# Side-chain replacements in a nanobody against a DUF7344 protein

An isoleucine on a loop of the target reaches past the nanobody's binding loops and rests against its framework. That target is a DUF7344 domain-containing protein from Natrialbaceae, and the sequence used here may cover only one domain of it.

Target sequence: MEHGLTDTDAVFDLLANRRRRRTLTVLRSDDRQLTITDLTRELAVEEAGPLITDVPAETVREIFVSLRHVHVPKLADLELVEYDRNRGLVEPTDRLAGLEPYLSIVSESDPEPRSERDGS

Starting nanobody: EVQLVESGGGLVQPGGSLRLSCAASGFTFSSNLMSWVRQAPGKGLEWIGRILMTGSLDYNPSLKSLVTISRDNSKNTLYLQMNSLRAEDTATYYCATPQLDEGMTLKYYWGQGTTVTVSS

Modelled complex:
Amino acid sequence: MEHGLTDTDAVFDLLANRRRRRTLTVLRSDDRQLTITDLTRELAVEEAGPLITDVPAETVREIFVSLRHVHVPKLADLELVEYDRNRGLVEPTDRLAGLEPYLSIVSESDPEPRSERDGS
Amino acid sequence: EVQLVESGGGLVQPGGSLRLSCAASGFTFSSNLMSWVRQAPGKGLEWIGRILMTGSLDYNPSLKSLVTISRDNSKNTLYLQMNSLRAEDTATYYCATPQLDEGMTLKYYWGQGTTVTVSS
Repeated sequence: MEHGLTDTDAVFDLLANRRRRRTLTVLRSDDRQLTITDLTRELAVEEAGPLITDVPAETVREIFVSLRHVHVPKLADLELVEYDRNRGLVEPTDRLAGLEPYLSIVSESDPEPRSERDGS
Repeated sequence: EVQLVESGGGLVQPGGSLRLSCAASGFTFSSNLMSWVRQAPGKGLEWIGRILMTGSLDYNPSLKSLVTISRDNSKNTLYLQMNSLRAEDTATYYCATPQLDEGMTLKYYWGQGTTVTVSS
């Protein structure tokens, strides 16, 4: 419903989800296309931290399903990525650069393990 | 199928240096996260670091002054440069890549390992 990147509330709603923020960060750093599988691996390893053990299938599946059916489609609807659903390919667009100021602010406040945010 | 083959291990004196290689095949090397891990005799796995598909590097903080990870996408080869080696660095060193299978199980594919012994 809310799709405008010119609406502050819509931008913060888009960026409220950690997986969406981390997906955008990964895509921003890449040259071209990534697969949903690529994104899932990156997020799964990040959510497990520096652990070097297998990630439970339930956790991985949850991430994959959320990316494929919720997060990447939301990003595509806002034209931040191009999403080929059949091939599972995700490519950043030039519009993603317009989020840079907001990504920088939210990343500084991200409650990730070493986030400046205190969790209150 | 994913195949990883480590090489370059051997006996090295304390304070010495060694470069390990990991030859990869069976997947798109340049689009995949690659990790180095090690296992000292009788110990669990210890993550050394990873190189993201973007080329960005993350290291185990306790090891980052001793190691350098790099990759050569034209040769499908991952490298681990180790310096100032000590007896506690004696271990089998593995390269690994987490891959999603058809059942959405995240599995780490591992090489056979290459053994590094740091001893006078």

The isoleucine is target Ile52, and in the starting complex it meets binder Val37 and Trp47. Nearby, a target helix presents Arg41, Glu42 and Val45 to the binding loops CDR1, CDR2 and CDR3. Every complex described here is a computed model, so every outcome is a prediction rather than a measurement. Each mutant is made from the current lead, the best design up to that point, and is compared with it.

## L52F

Replacing Leu52 in CDR2 with phenylalanine improves the modelled interface. The leucine only grazes target Glu42, whereas the ring lies against Glu46. The nanobody also shifts and gains hydrogen bonds from its Ser30 backbone to target Arg32 and from its Arg50 to the backbone of target Gly49. The benefit may therefore owe more to repositioning than to the ring itself. This mutant becomes the current lead.

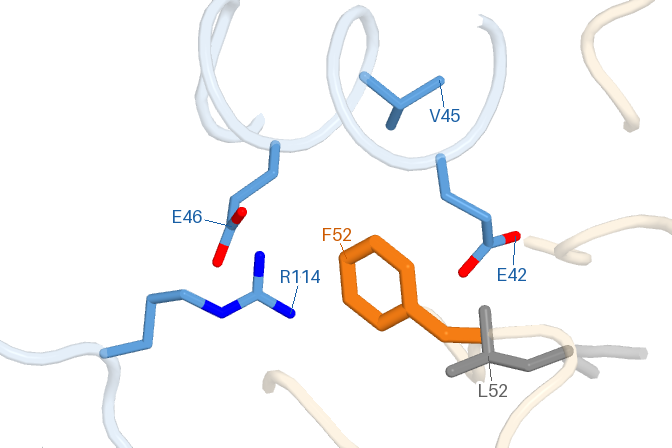
L52F near target Glu42, Val45 and Glu46, with the old side chain in gray, the new one in orange and target residues in blue. The close-ups each come from a single predicted structure, whose polar contacts are dashed; only those that persist from model to model count as bonds in the text.

## P98F

With phenylalanine in place of Pro98 in CDR3, the modelled interface deteriorates sharply. Both residues touch target Val45, and the ring also reaches Ile52. However, the binder moves, its Val37 leaves target Ile52, and the hydrogen bonds to target Arg32 and Gly49 disappear. Proline is compact and restricts the backbone, so a bulky substitute may disturb the seating of the whole loop. Pro98 stays.

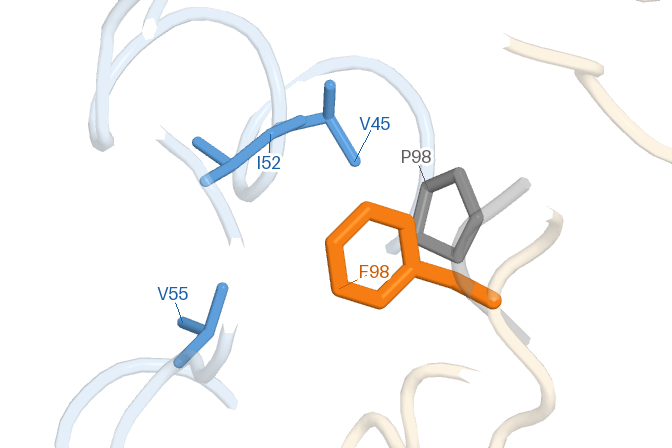
P98F beside target Val45, Ile52 and Val55.

## M53F

The modelled interface is essentially unchanged when Met53 in CDR2 becomes phenylalanine. Methionine rests on target Leu34 and Glu42, and its backbone hydrogen-bonds to Glu42. The ring keeps both packing partners and adds target Val26, but lacks the hydrogen bond. The gain and the loss may offset each other, and the lead retains methionine.

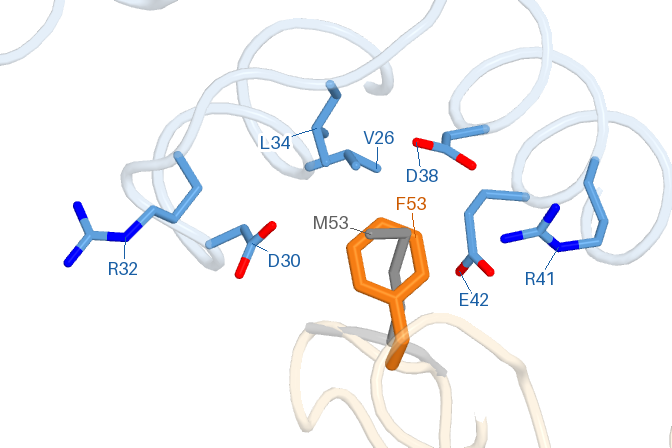
M53F among target Val26, Leu34, Asp38 and Glu42.

## Y108E

Glutamate at CDR3 position 108 makes the modelled interface deteriorate. Binder Tyr108 covers target Ile52 and Thr53 while its backbone hydrogen-bonds to Asp54, and glutamate keeps only the Ile52 contact. The binder shifts, picking up target Thr40 and Val60 but losing contacts made by its own Val37 and Leu106. A carboxylate is probably a poor substitute for a broad ring beside a hydrophobic residue and an acidic one. The tyrosine is kept.

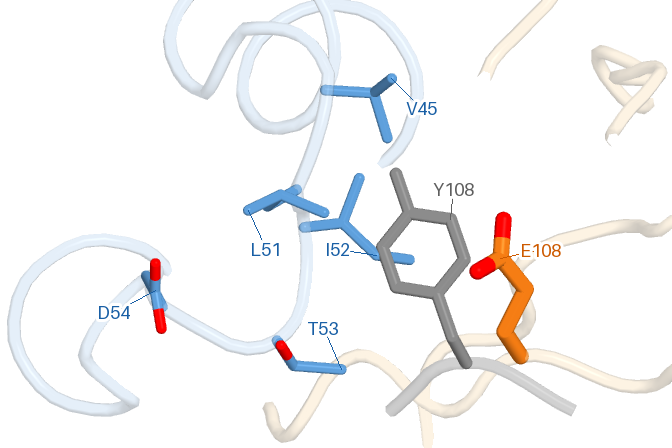
Y108E against the target loop from Leu51 to Asp54.

## F52G

Reducing binder Phe52 to glycine leaves the modelled interface about level. Packing against target Glu46 gives way to a faint touch on Glu42. Binder Arg50 loses its hydrogen bond to the backbone of target Val45, while binder Met53 gains contact with target Asp38.

Since the ring can go at little cost, its packing is unlikely to explain the advantage over leucine. Perhaps leucine's branched shape fits awkwardly here, although the contacts do not establish this. The lead keeps Phe52.

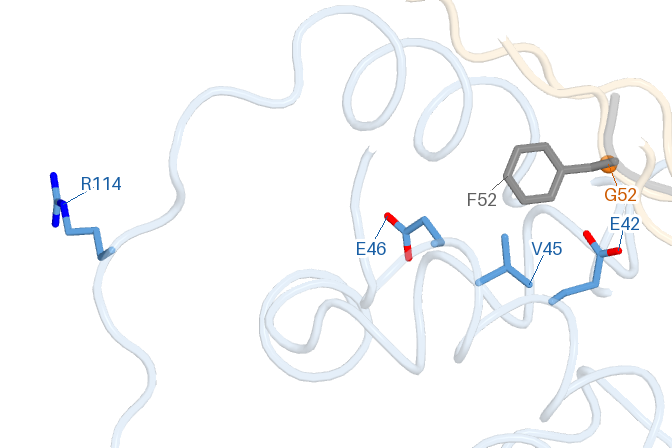
F52G opposite target Glu42, Val45 and Glu46.

## Y59F

Changing Tyr59 in CDR2 to phenylalanine makes no appreciable difference to the modelled interface. The tyrosine just brushes Ser115 near the target's C-terminus, and phenylalanine has no persistent partner. The replacement removes only a hydroxyl group, which appears to contribute little at this peripheral position. It is not carried forward.

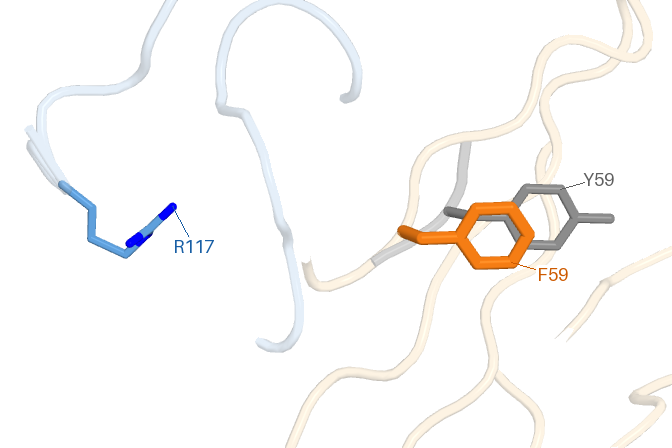
Y59F shown with target Arg117.

## M53L

The modelled interface holds steady with leucine in place of binder Met53. Leucine still contacts target Leu34 and Glu42, although the backbone hydrogen bond to Glu42 is gone and binder Phe52 comes away from target Glu46. Taken with M53F, this suggests that the patch accepts sizeable hydrophobic side chains of several shapes. Met53 remains in the lead.

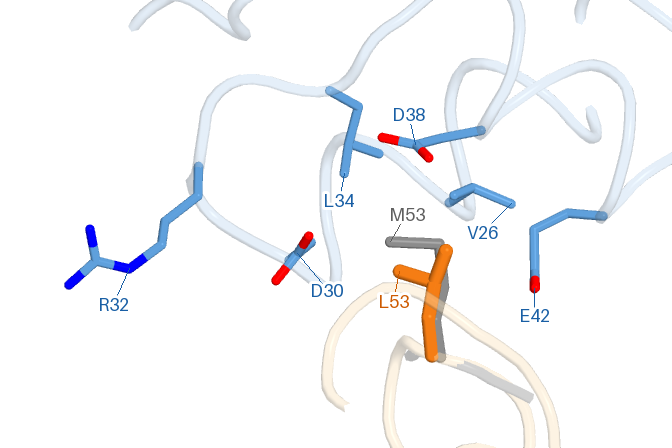
M53L near target Val26, Leu34 and Glu42.

## L106S

A large deterioration of the modelled interface follows when Leu106 in CDR3 becomes serine. The leucine lies against target Arg41 and Val55, and its main chain hydrogen-bonds to that of Val55. The serine mutant cannot be placed reliably on the target, so its contacts are unknown. A small polar group plausibly fails to supply the hydrophobic surface that anchors this part of CDR3. The lead is unchanged.

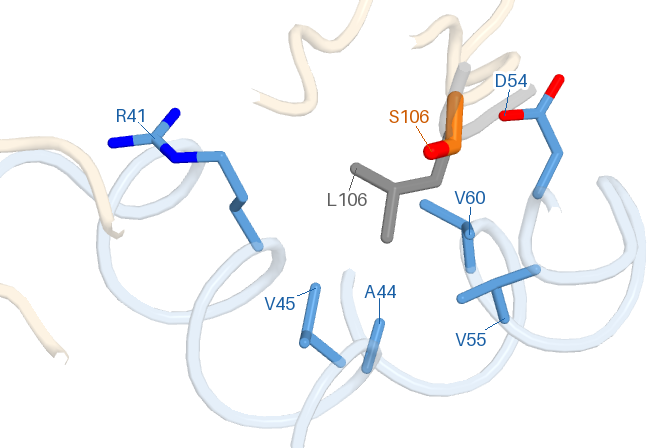
L106S with target Arg41, Ala44, Val45, Val55 and Val60.

## R50W

Tryptophan in place of Arg50 in CDR2 causes the modelled interface to deteriorate severely. Arginine hydrogen-bonds to the target backbone at Val45 and Gly49, where the helix runs into the loop. Tryptophan exchanges those bonds for packing against the same residues and target Pro50. Some contacts form elsewhere, but binder Val37, Leu106 and Lys107 each lose a partner. Exposed backbone carbonyls probably suit arginine's flexible reach and hydrogen-bond donors better than a rigid ring. Arg50 is retained.

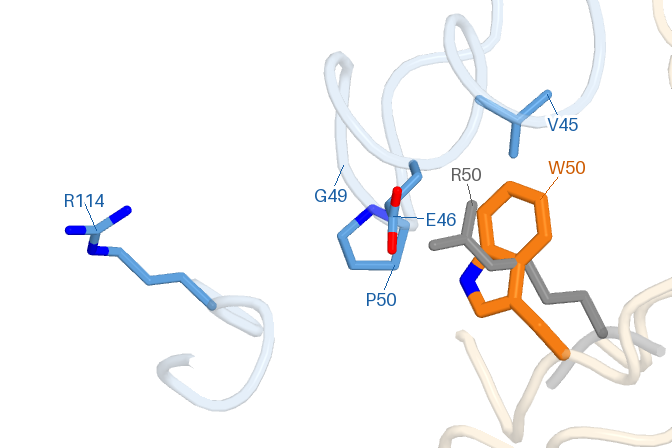
R50W beside target Val45, Glu46, Gly49 and Pro50.

## L106F

The modelled interface deteriorates greatly when binder Leu106 is enlarged to phenylalanine. The ring touches target Ala44, Val45, Val55 and Val60, but gives up the Arg41 contact and the main-chain hydrogen bond with Val55. Farther away, binder Ser30 and Phe52 lose their contacts with target Arg32 and Glu46, respectively. Alongside the serine result, this points to a site that needs a hydrophobic group of about leucine's size and shape. Leu106 stays.

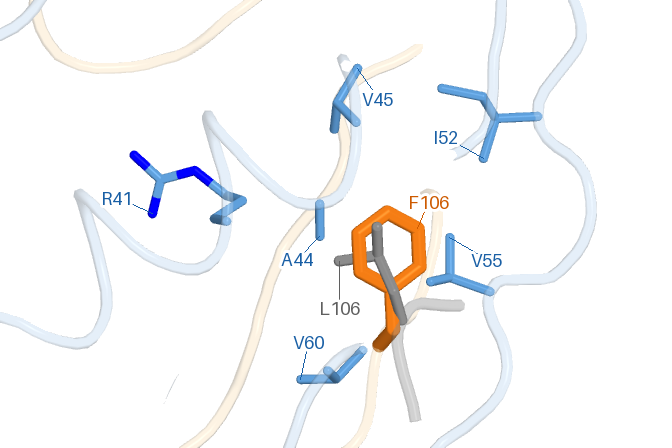
L106F surrounded by target Arg41, Ala44, Val45, Val55 and Val60.

## L57N

Asparagine at CDR2 position 57 leaves the modelled interface much as it was. Neither the original leucine nor its replacement keeps a lasting contact with the target, which probably explains why a switch from hydrophobic to polar matters so little. The lead continues with Leu57.

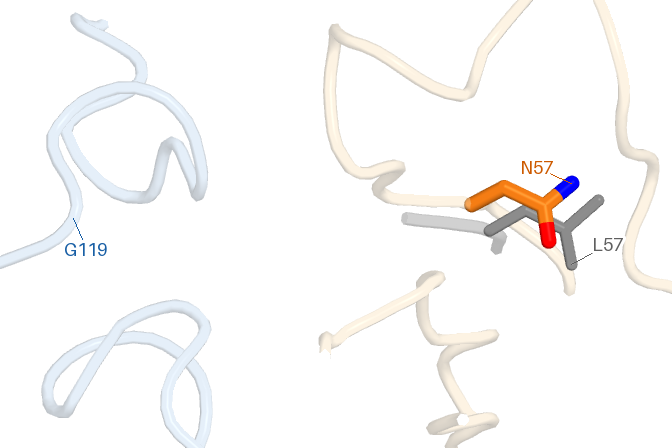
L57N shown with target Gly119.

## S31R

When Ser31 in CDR1 becomes arginine, the modelled interface improves. Serine engages the target only through a hydrogen bond from its backbone to Arg41. Arginine preserves that bond, forms a salt bridge with target Asp38, lies along Leu34 and hydrogen-bonds to the backbone of Gln33.

The new positive charge also sits close to target Arg32, but the added interactions appear to outweigh any repulsion. Arginine can pack with its stem and pair with its tip, which suits such a mixed surface. The current lead is now S31R+L52F.

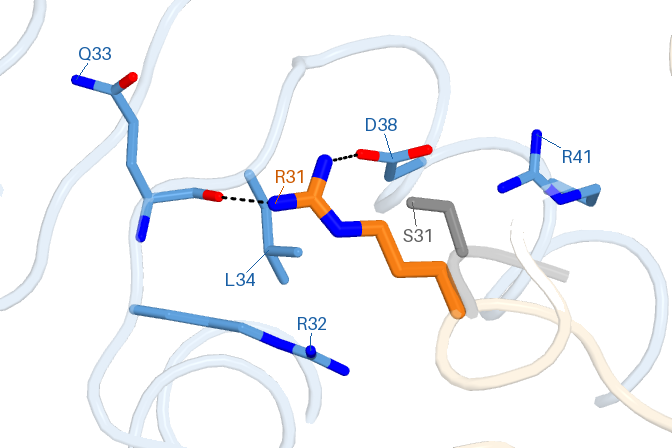
S31R among target Arg32, Gln33, Leu34, Asp38 and Arg41.

## Y108L

Exchanging binder Tyr108 for leucine makes the modelled interface deteriorate. Leucine holds on to target Ile52, but the Thr53 contact and the backbone hydrogen bond to Asp54 are lost. Binder Phe52 and Met53 also lose interactions with target Glu42. Because leucine is uncharged, the earlier glutamate result is unlikely to reflect charge alone. Tyr108 is kept.

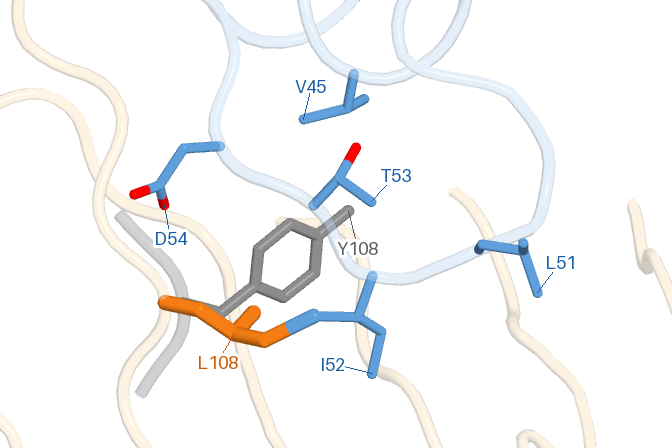
L108 and the original tyrosine in Y108L, beside target Ile52, Thr53 and Asp54.

## Y108M

The modelled interface also deteriorates with methionine at binder position 108. Once again, only target Ile52 remains from the tyrosine's partners. The nanobody shifts, bringing its Pro98 onto target Ile52 and taking its Val37 off, among other changes. A flexible hydrophobic chain does not restore the Thr53 contact, which suggests that tyrosine's broad shape matters. The lead stays as it is.

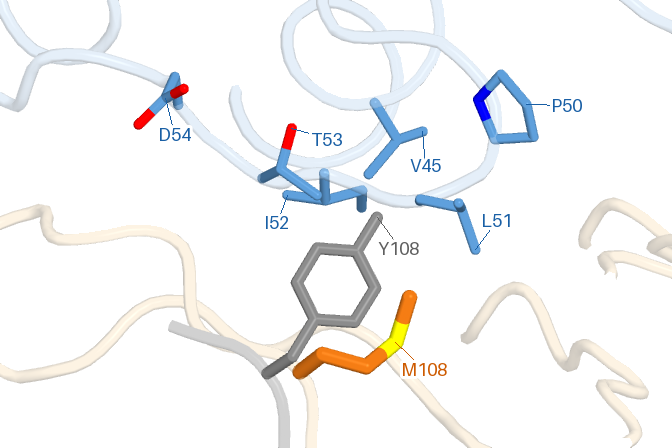
Y108M along the target loop from Pro50 to Asp54.

## L33A

Trimming Leu33 in CDR1 to alanine improves the modelled interface. Leucine presses against target Val45, whereas alanine only skims Glu42 and Val45, and binder Leu106 loses its contact with target Arg41. These losses do not explain the gain. One possibility is that a smaller side chain relieves crowding against the helix. The current lead becomes S31R+L33A+L52F.

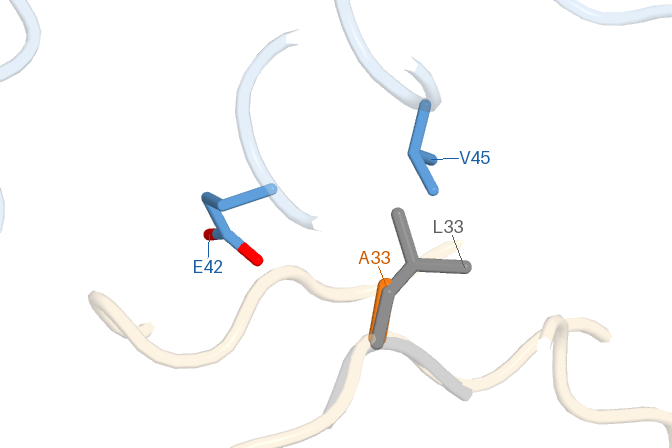
L33A facing target Glu42 and Val45.

## A33R

With arginine in place of binder Ala33, the modelled interface deteriorates steeply. Where alanine makes only glancing contact, arginine forms salt bridges with target Glu42 and Glu46 and leans on Val45. Meanwhile, binder Arg31 and Asn32 lose their packing against target Leu34 and Arg41, and binder Arg50 loses its hydrogen bond to target Val45. Making room for the long side chain seems to cost more than the charge pairing returns. Ala33 is retained.

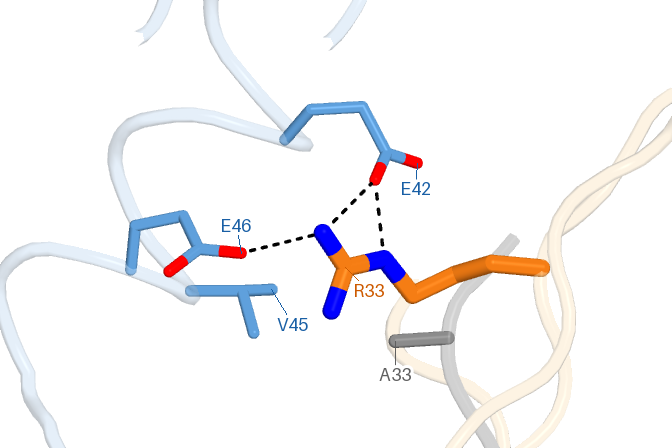
A33R next to target Glu42, Val45 and Glu46.

## F52Y

Tyrosine in place of binder Phe52 has little net effect on the modelled interface. Either ring spans target Glu42, Val45 and Glu46. Binder Arg50 rearranges, moving a hydrogen bond from the target backbone at Val45 to Leu51 and its packing from Gly49 to Val45. The added hydroxyl seems tolerated without being useful, and phenylalanine stays.

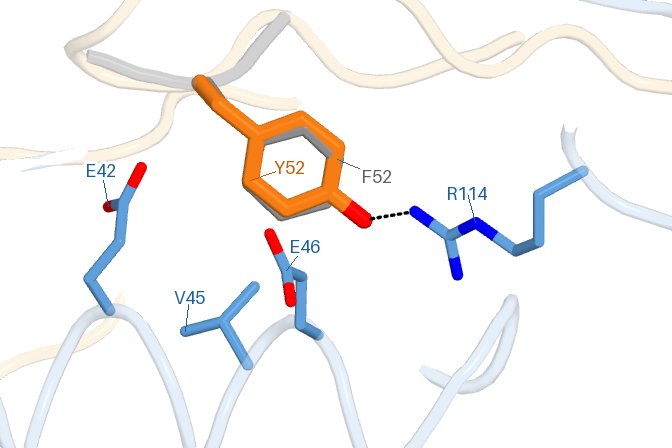
F52Y against target Glu42, Val45 and Glu46.

## The resulting design: S31R+L33A+L52F

The best design of the series carries S31R+L33A+L52F. Its modelled interface is greatly improved over that of the starting nanobody, and the arrangement is predicted with confidence.

Final nanobody: EVQLVESGGGLVQPGGSLRLSCAASGFTFSRNAMSWVRQAPGKGLEWIGRIFMTGSLDYNPSLKSLVTISRDNSKNTLYLQMNSLRAEDTATYYCATPQLDEGMTLKYYWGQGTTVTVSS

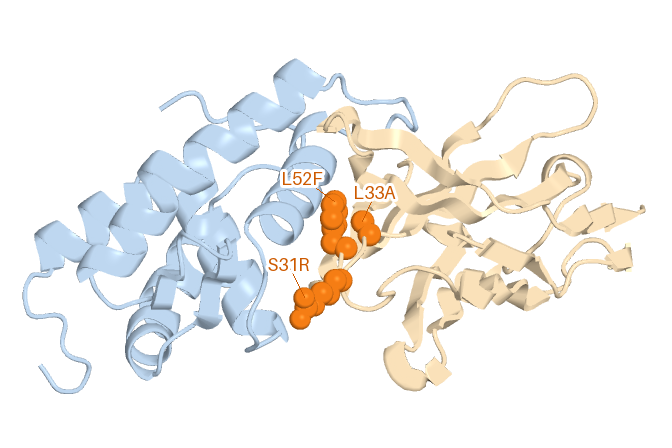
The whole final complex, with the target in pale blue, the binder in pale orange and the side chains that differ from the start as orange spheres.

## What this target wants from a binder

Around the target loop bearing Ile52, the predictions favor closely fitted hydrophobic surfaces. Binder Val37, Trp47 and Trp110 gather around that isoleucine, and binder Tyr108 covers both it and target Thr53, which glutamate, leucine and methionine fail to do. Elsewhere in CDR3, leucine at 106 is strongly preferred to serine or phenylalanine, as is proline to phenylalanine at 98.

Toward either end of the target helix, the predictions favor arginine. Binder Arg31 pairs with target Asp38 and the backbone of Gln33, while binder Arg50 bonds to the target backbone at Val45 and Gly49. Between them, binder position 33 does best with a small alanine.

Other binder positions allow more freedom. Phenylalanine, tyrosine and glycine fare similarly at 52, where leucine is less favored. Position 53 accepts several large hydrophobic residues, and the replacements tried at 57 and 59 make little difference.

For predicted affinity, the things to avoid are bulk at binder positions 33 and 98, a change of size at 106, and the loss of Arg50 or Tyr108. Even a new salt bridge or extra packing can leave the modelled interface worse when neighboring residues lose their own contacts.